The target is the cytochrome b5 heme-binding domain of uncharacterized heme-binding protein C330.03c from Schizosaccharomyces pombe.

Target sequence: PISVTAEELAKHCSPDDCWMAIRGKVYNVTAYLPYHPVGPKKILKHSGVDATKPYLKHHDWVNEEELLKTSFVGYLV

Starting nanobody, numbered sequentially along the chain: QLQLVESGGGLVQAGGSMRLSCAASRNIFLIAMGWHRQAPGKQRELVAKIVGEKTDYADSVKGRFTISRDNTKNTVYLQMNSLKVEDTAVYYCAARALFAEELYWGQGTQVTVSS

A model of the two together, with the target as the first chain:
């Protein structure tokens, strides 16, 4: 797996190239944006950053690893 | 907004089978889906969930109920076998998207199991 710095992660913060980190793992979530039920802005506001804190508000029965496993880029360092 | 519509409920004899459907108004790719139920006078409880390819079930329904989905039809199913009177409840489809603060709920479908 690739190591991704916060600096490298921050480069990926646009609608056509959207990454985020959740619980130490970096995901390319670009393909997810059209499918978010309240629109892509909800995802984009956490693009290019560690989104663990806002993610944890929803963790009760959502498993990002199962949903995003094919989108995995590397580990946040 | 995501809307969920349940169907397939009704009256069934104990020991029988029934399949519930939940049609989503949007693509359900990368959305966690589940079924909950609420019997009269009881709290709503999770029955089954499907996240990616992983399924999980409440102990009370393991081996009898199966959740599945068809992403091409944006539909989630609950196959209920060996039904018991205690399975009588309103069954609700539920969905959770990443970073959504609340669950999305359908209107519910009544399942009544007679002895």

All structures and binding effects described here were computed, not measured.

## Trial 1: Position 54

Changing Lys54 to Asn in the binder's CDR2 was predicted to be harmless, with no real gain either. Both side chains rested against target Glu66, which suggests that this contact did not require a positive charge. The starting sequence remained the working design.

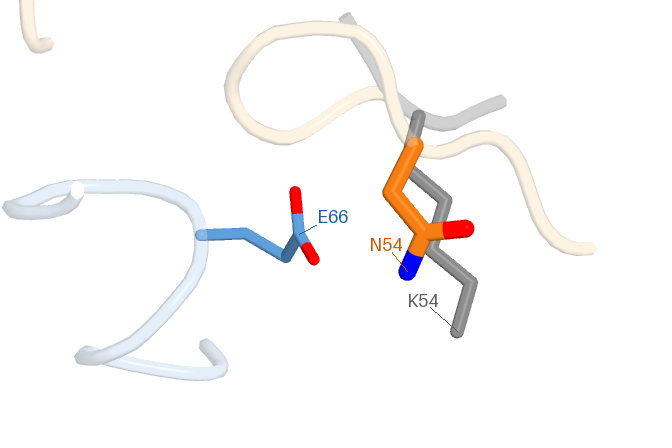
Binder Lys54 to Asn beside target Glu66, with the old side chain in gray, the new one in orange and target residues in blue. The close-ups each come from a single predicted structure, whose polar contacts are dashed; the description keeps to bonds found in a majority of the models.

## Trial 2: Position 30

Leu30 to Gly in CDR1 raised predicted affinity and became part of the working design. Leucine had leaned on target Tyr32 and made a backbone hydrogen bond to it, whereas glycine only grazed target Tyr32 and Leu67. In exchange, binder Arg26 hydrogen-bonded to the backbone of target Pro37, and binder Phe29 reached target Ala31. Glycine's flexibility may have let its neighbors settle better.

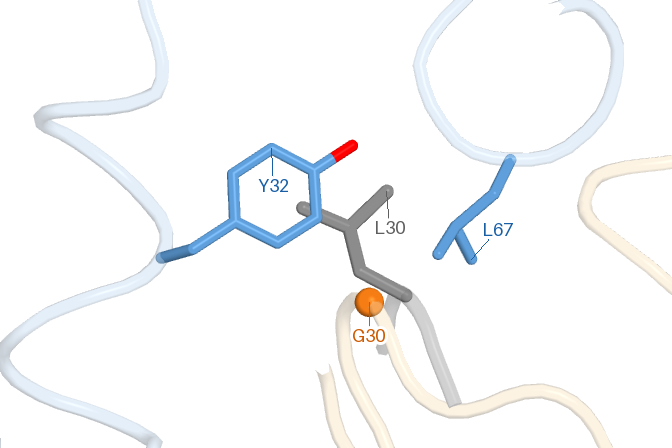
Binder Leu30 to Gly near target Tyr32 and Leu67.

## Trial 3: Position 30

Gly30 to Arg was predicted to be very harmful. The arginine residue formed hydrogen bonds with target Tyr32, Leu67, Thr70 and Ser71, but binder Arg26 and Phe29 gave up their recent gains. The arrangement of the whole loop apparently mattered more than added bonds at one position.

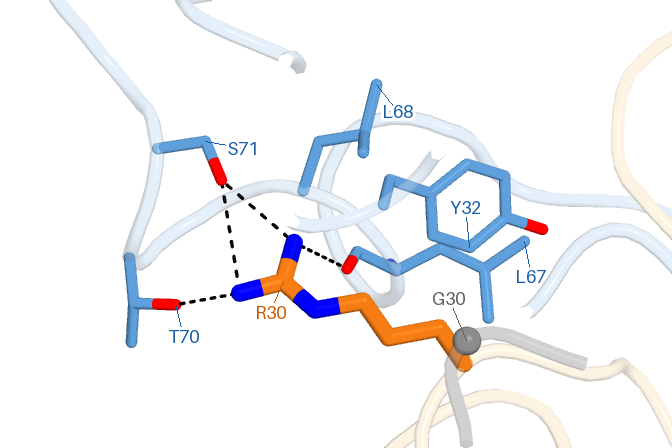
Binder Gly30 to Arg among target Tyr32, Leu67, Leu68, Thr70 and Ser71.

## Trial 4: Position 29

With Phe29 to Val in CDR1, predicted affinity was much lower. The ring had lain against target Ala31 and Tyr35, while valine, probably too short, just brushed Tyr35. Farther away, binder Lys54 lost a salt bridge it made with target Glu66 in the working design.

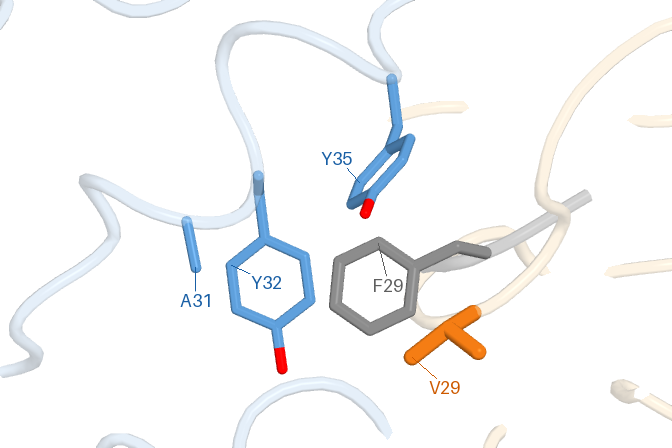
Binder Phe29 to Val beside target Ala31, Tyr32 and Tyr35.

## Trial 5: Position 27

Another CDR1 substitution, Asn27 to Phe, sharply lowered predicted affinity. Asparagine had sat against target Tyr35. Although pairing aromatic rings can be favorable, this variant could not be placed reliably on the target, so the contacts do not explain the loss.

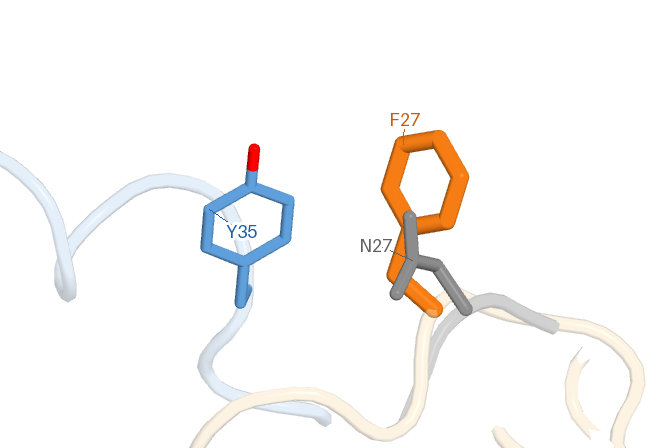
Binder Asn27 to Phe with target Tyr35.

## Trial 6: Position 34

Gly34 to Ile, at the end of CDR1, was predicted to be strongly harmful. Glycine had been only just within reach of target Trp61, and the variant gave no dependable bound structure. A branched side chain may have crowded the binder residues around that tryptophan.

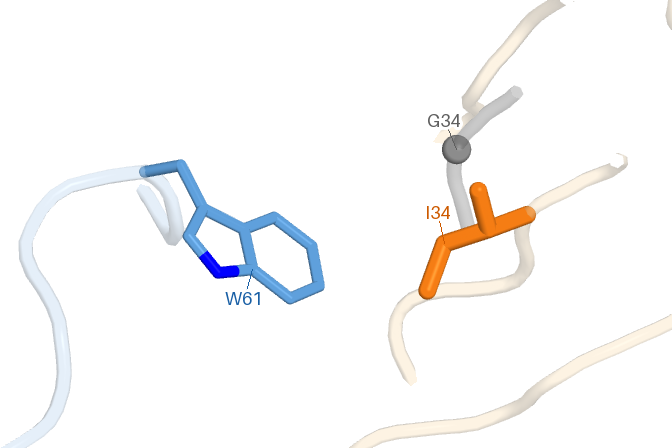
Binder Gly34 to Ile near target Trp61.

## Trial 7: Position 99

Predicted affinity was far lower after Phe99 to Asp in CDR3. The ring had occupied a largely hydrophobic pocket formed by target Met20, Ile43, His46, Ala51, Pro54, Tyr55 and His59. The variant's placement was uncertain, but burying a short, charged carboxylate there would likely be costly.

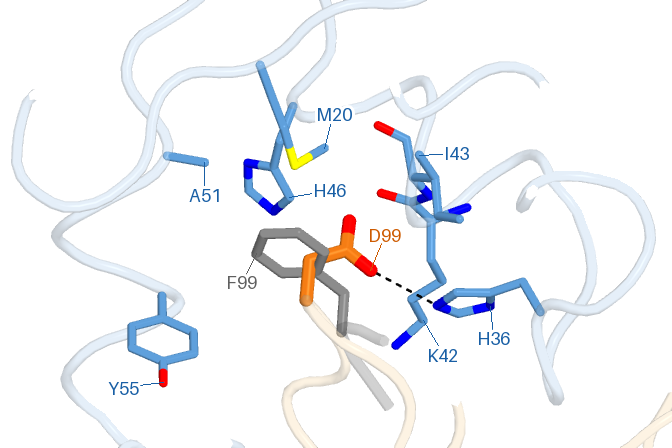
Binder Phe99 to Asp with target Met20, Ile43, His46, Tyr55 and nearby residues.

## Trial 8: Position 103

Leu103 to Trp in CDR3 was predicted to do substantial harm. Leucine had pressed against target Trp61, and no trustworthy complex emerged with the replacement. There may have been too little room for a second indole ring.

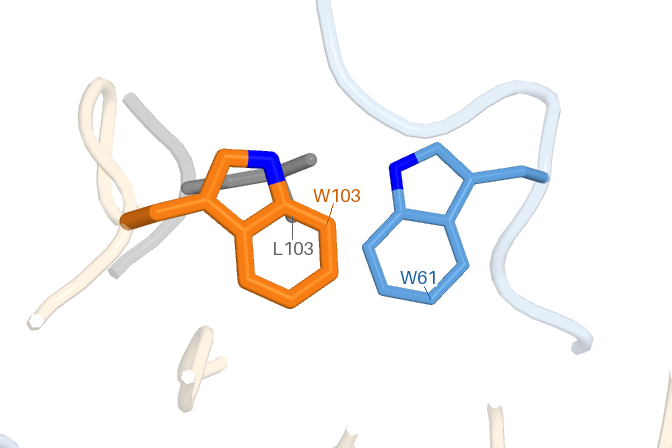
Binder Leu103 to Trp beside target Trp61.

## Trial 9: Positions 33 and 54

Together, Met33 to Tyr in CDR1 and Lys54 to Arg in CDR2 gave much lower predicted affinity. Methionine had scarcely met target Trp61, while lysine had formed a salt bridge with target Glu66. Arginine kept the charge, but the binding geometry was unresolved and neither substitution can be blamed individually.

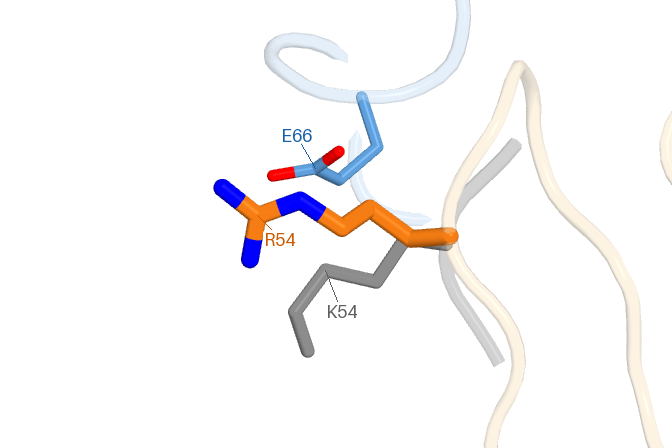
Binder Lys54 to Arg beside target Glu66.

## Trial 10: Position 29

Phe29 to Glu was predicted to be very harmful. It removed the ring that had contacted target Ala31 and Tyr35, and the modelled complex became unreliable. A carboxylate was presumably a poor match for that mostly nonpolar patch.

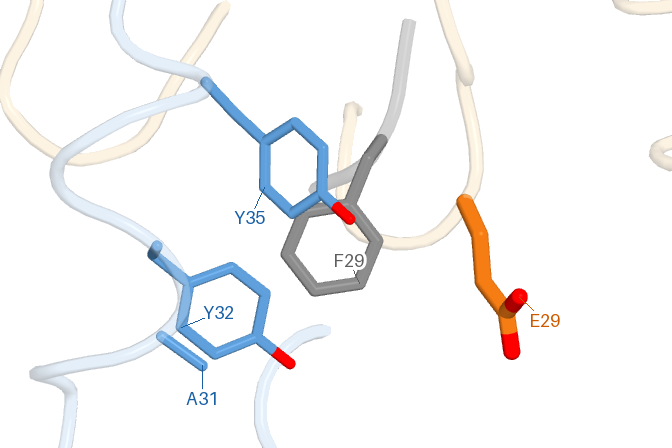
Binder Phe29 to Glu with target Ala31, Tyr32 and Tyr35.

## Trial 11: Position 51

In CDR2, Val51 to Leu left predicted affinity far lower. Valine had nestled against target Glu66 and Leu67, while the leucine variant had no clear position on the target. Both residues are hydrophobic, so size or branching was the likelier problem.

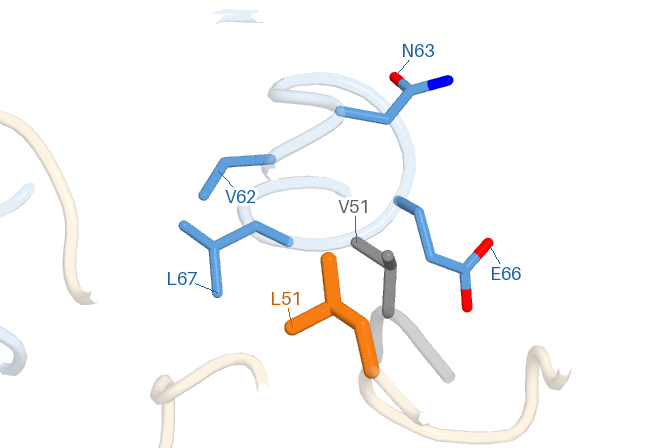
Binder Val51 to Leu near target Val62, Asn63, Glu66 and Leu67.

## Trial 12: Position 99

Phe99 to Met was predicted to be helpful and joined Gly30 in the working design. Methionine no longer reached target Ala51, but it kept the packing against target Met20, Ile43, His46, Pro54 and Tyr55, along with the backbone hydrogen bond to target His59. Neighboring binder Leu98 also picked up target Leu68. Unlike aspartate, methionine preserved the hydrophobic character, and its flexibility may have eased the fit.

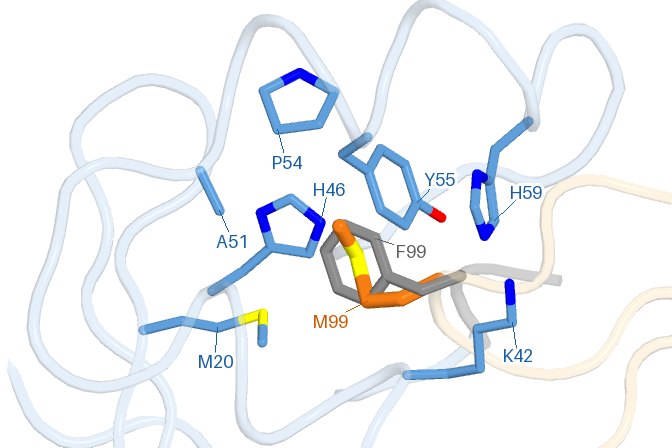
Binder Phe99 to Met with target Met20, His46, Pro54, Tyr55 and nearby residues.

## Trial 13: Position 30

Gly30 to Arg, now alongside Met99, lowered predicted affinity. Arginine lay against target Ala31 and Tyr32, where glycine had made little contact, and binder Phe29 lost its hold on Ala31. The two side chains may have competed for the same surface.

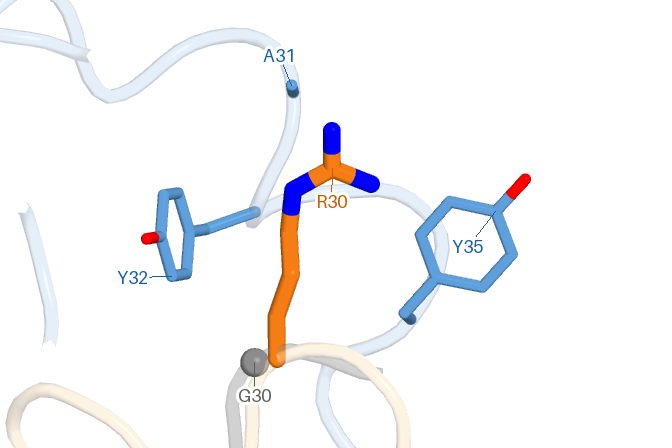
Binder Gly30 to Arg beside target Ala31, Tyr32 and Tyr35.

## Trial 14: Position 29

In the Met99 working design, Phe29 to Glu was predicted to be highly harmful. Glutamate found no lasting contact to replace the ring's packing against target Ala31 and Tyr35, and the binder's framework His36 parted from target Trp61. Taken with the valine result, this suggests a need for both reach and nonpolar surface.

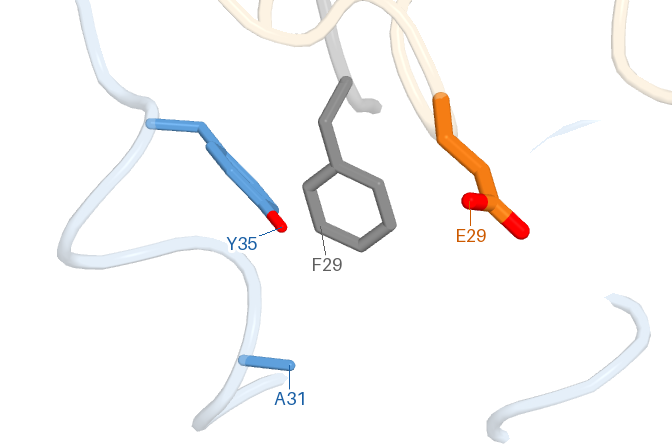
Binder Phe29 to Glu near target Ala31 and Tyr35.

## Trial 15: Position 30

Gly30 to Leu restored the starting residue and made predicted affinity much lower. Leucine again leaned on target Tyr32, but binder Phe29 came away from both target Ala31 and Tyr35. As with arginine, a side chain here seemed to gain contact at its neighbor's expense.

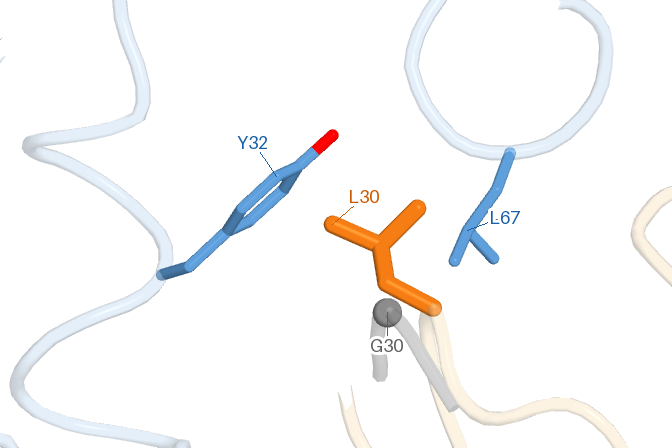
Binder Gly30 to Leu near target Tyr32 and Leu67.

## Trial 16: Positions 26 and 30

Arg26 to Lys combined with Gly30 to Ala, both in CDR1, was predicted to be very harmful. Arginine had touched target Pro37 and hydrogen-bonded to its backbone, while glycine had skimmed target Tyr32 and Leu67. The variant yielded no convincing bound arrangement, and either substitution or both could have been responsible.

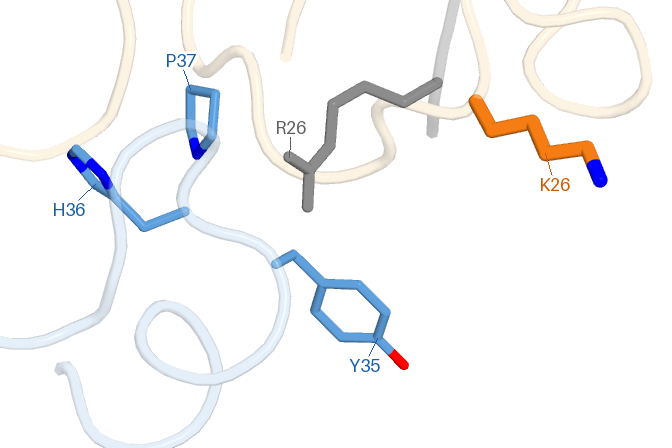
Binder Arg26 to Lys, overlaid on the earlier design's pose, with target Tyr35, His36 and Pro37.

## Trial 17: Positions 96 and 103

With Arg96 to Lys and Leu103 to Asn in CDR3, predicted affinity was higher, and both entered the working design. Lysine kept the hydrogen bond to the backbone of target His58 and the packing against target His59, Trp61 and Val62, though it no longer packed against His58 itself. Asparagine stayed against target Trp61 and added a hydrogen bond that leucine's side chain could not make.

Meanwhile, binder Glu101 lost a salt bridge to target Lys45. The new hydrogen bond may have outweighed that loss, but the predicted gain belongs to the pair, since neither substitution was tried alone.

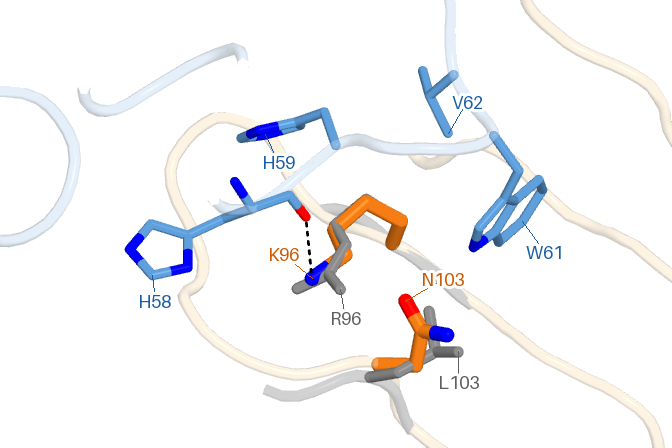
Binder Arg96 to Lys and Leu103 to Asn with target His58, His59, Trp61 and Val62.

## Trial 18: Position 34

Gly34 to Trp greatly lowered predicted affinity. The new ring rested on target Trp61, which glycine had hardly reached. However, binder Ala32 and Lys49 stopped packing against that residue, and binder Asn103 lost its hydrogen bond to it. Crowding would explain both this result and the one with isoleucine.

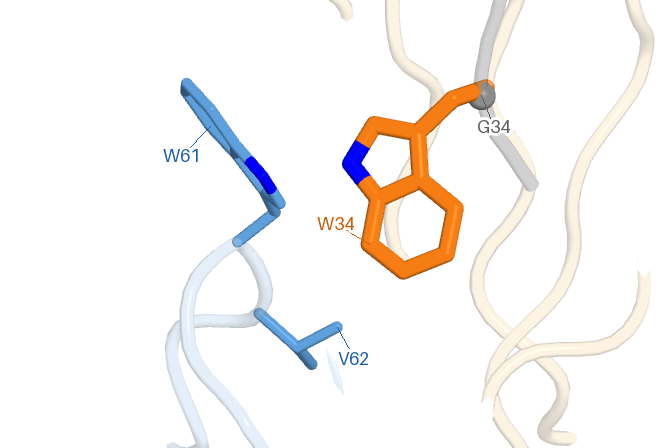
Binder Gly34 to Trp beside target Trp61 and Val62.

## What the predictions favor

The best design carried Leu30 to Gly, Arg96 to Lys, Phe99 to Met and Leu103 to Asn. Its predicted affinity was far higher than that of the start, and its interface was modelled with confidence.

Final sequence: QLQLVESGGGLVQAGGSMRLSCAASRNIFGIAMGWHRQAPGKQRELVAKIVGEKTDYADSVKGRFTISRDNTKNTVYLQMNSLKVEDTAVYYCAAKALMAEENYWGQGTQVTVSS

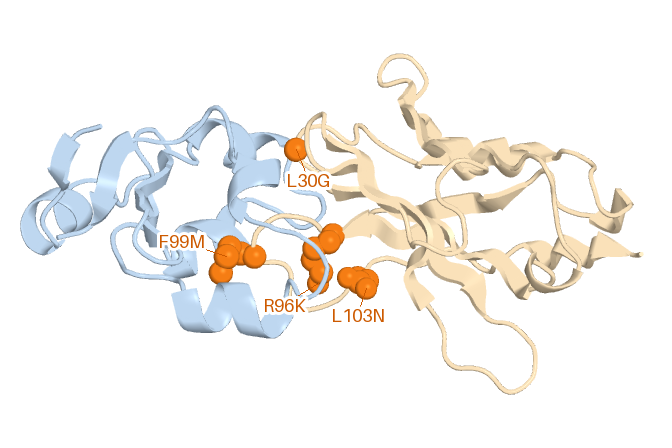
The whole final complex, with the target in pale blue, the binder in pale orange and side chains that differ from the start as orange spheres.

The predictions favor a hydrophobic CDR3 tip, with binder Leu98 and Met99 against target Ile43, Tyr55 and their neighbors. At position 99, methionine was preferred to phenylalanine, and aspartate fared far worse. A second anchor was target Trp61, surrounded by binder Ala32, Leu46, Lys49, Lys96 and Asn103. The Lys96 and Asn103 pair suited that site, combining packing with hydrogen bonds.

In CDR1, the predictions favor an aromatic ring at position 29 against target Tyr35, glycine at 30, and keeping Arg26 beside target Pro37. In CDR2, they favor compact Val51 against target Glu66 and Leu67. The main things to avoid are negative charge at binder positions 29 and 99, a short side chain at 29, and added bulk at 27, 30, 34, 51 or 103. At 30 and 34, larger residues made contacts of their own, yet other binder residues lost theirs and predicted affinity fell.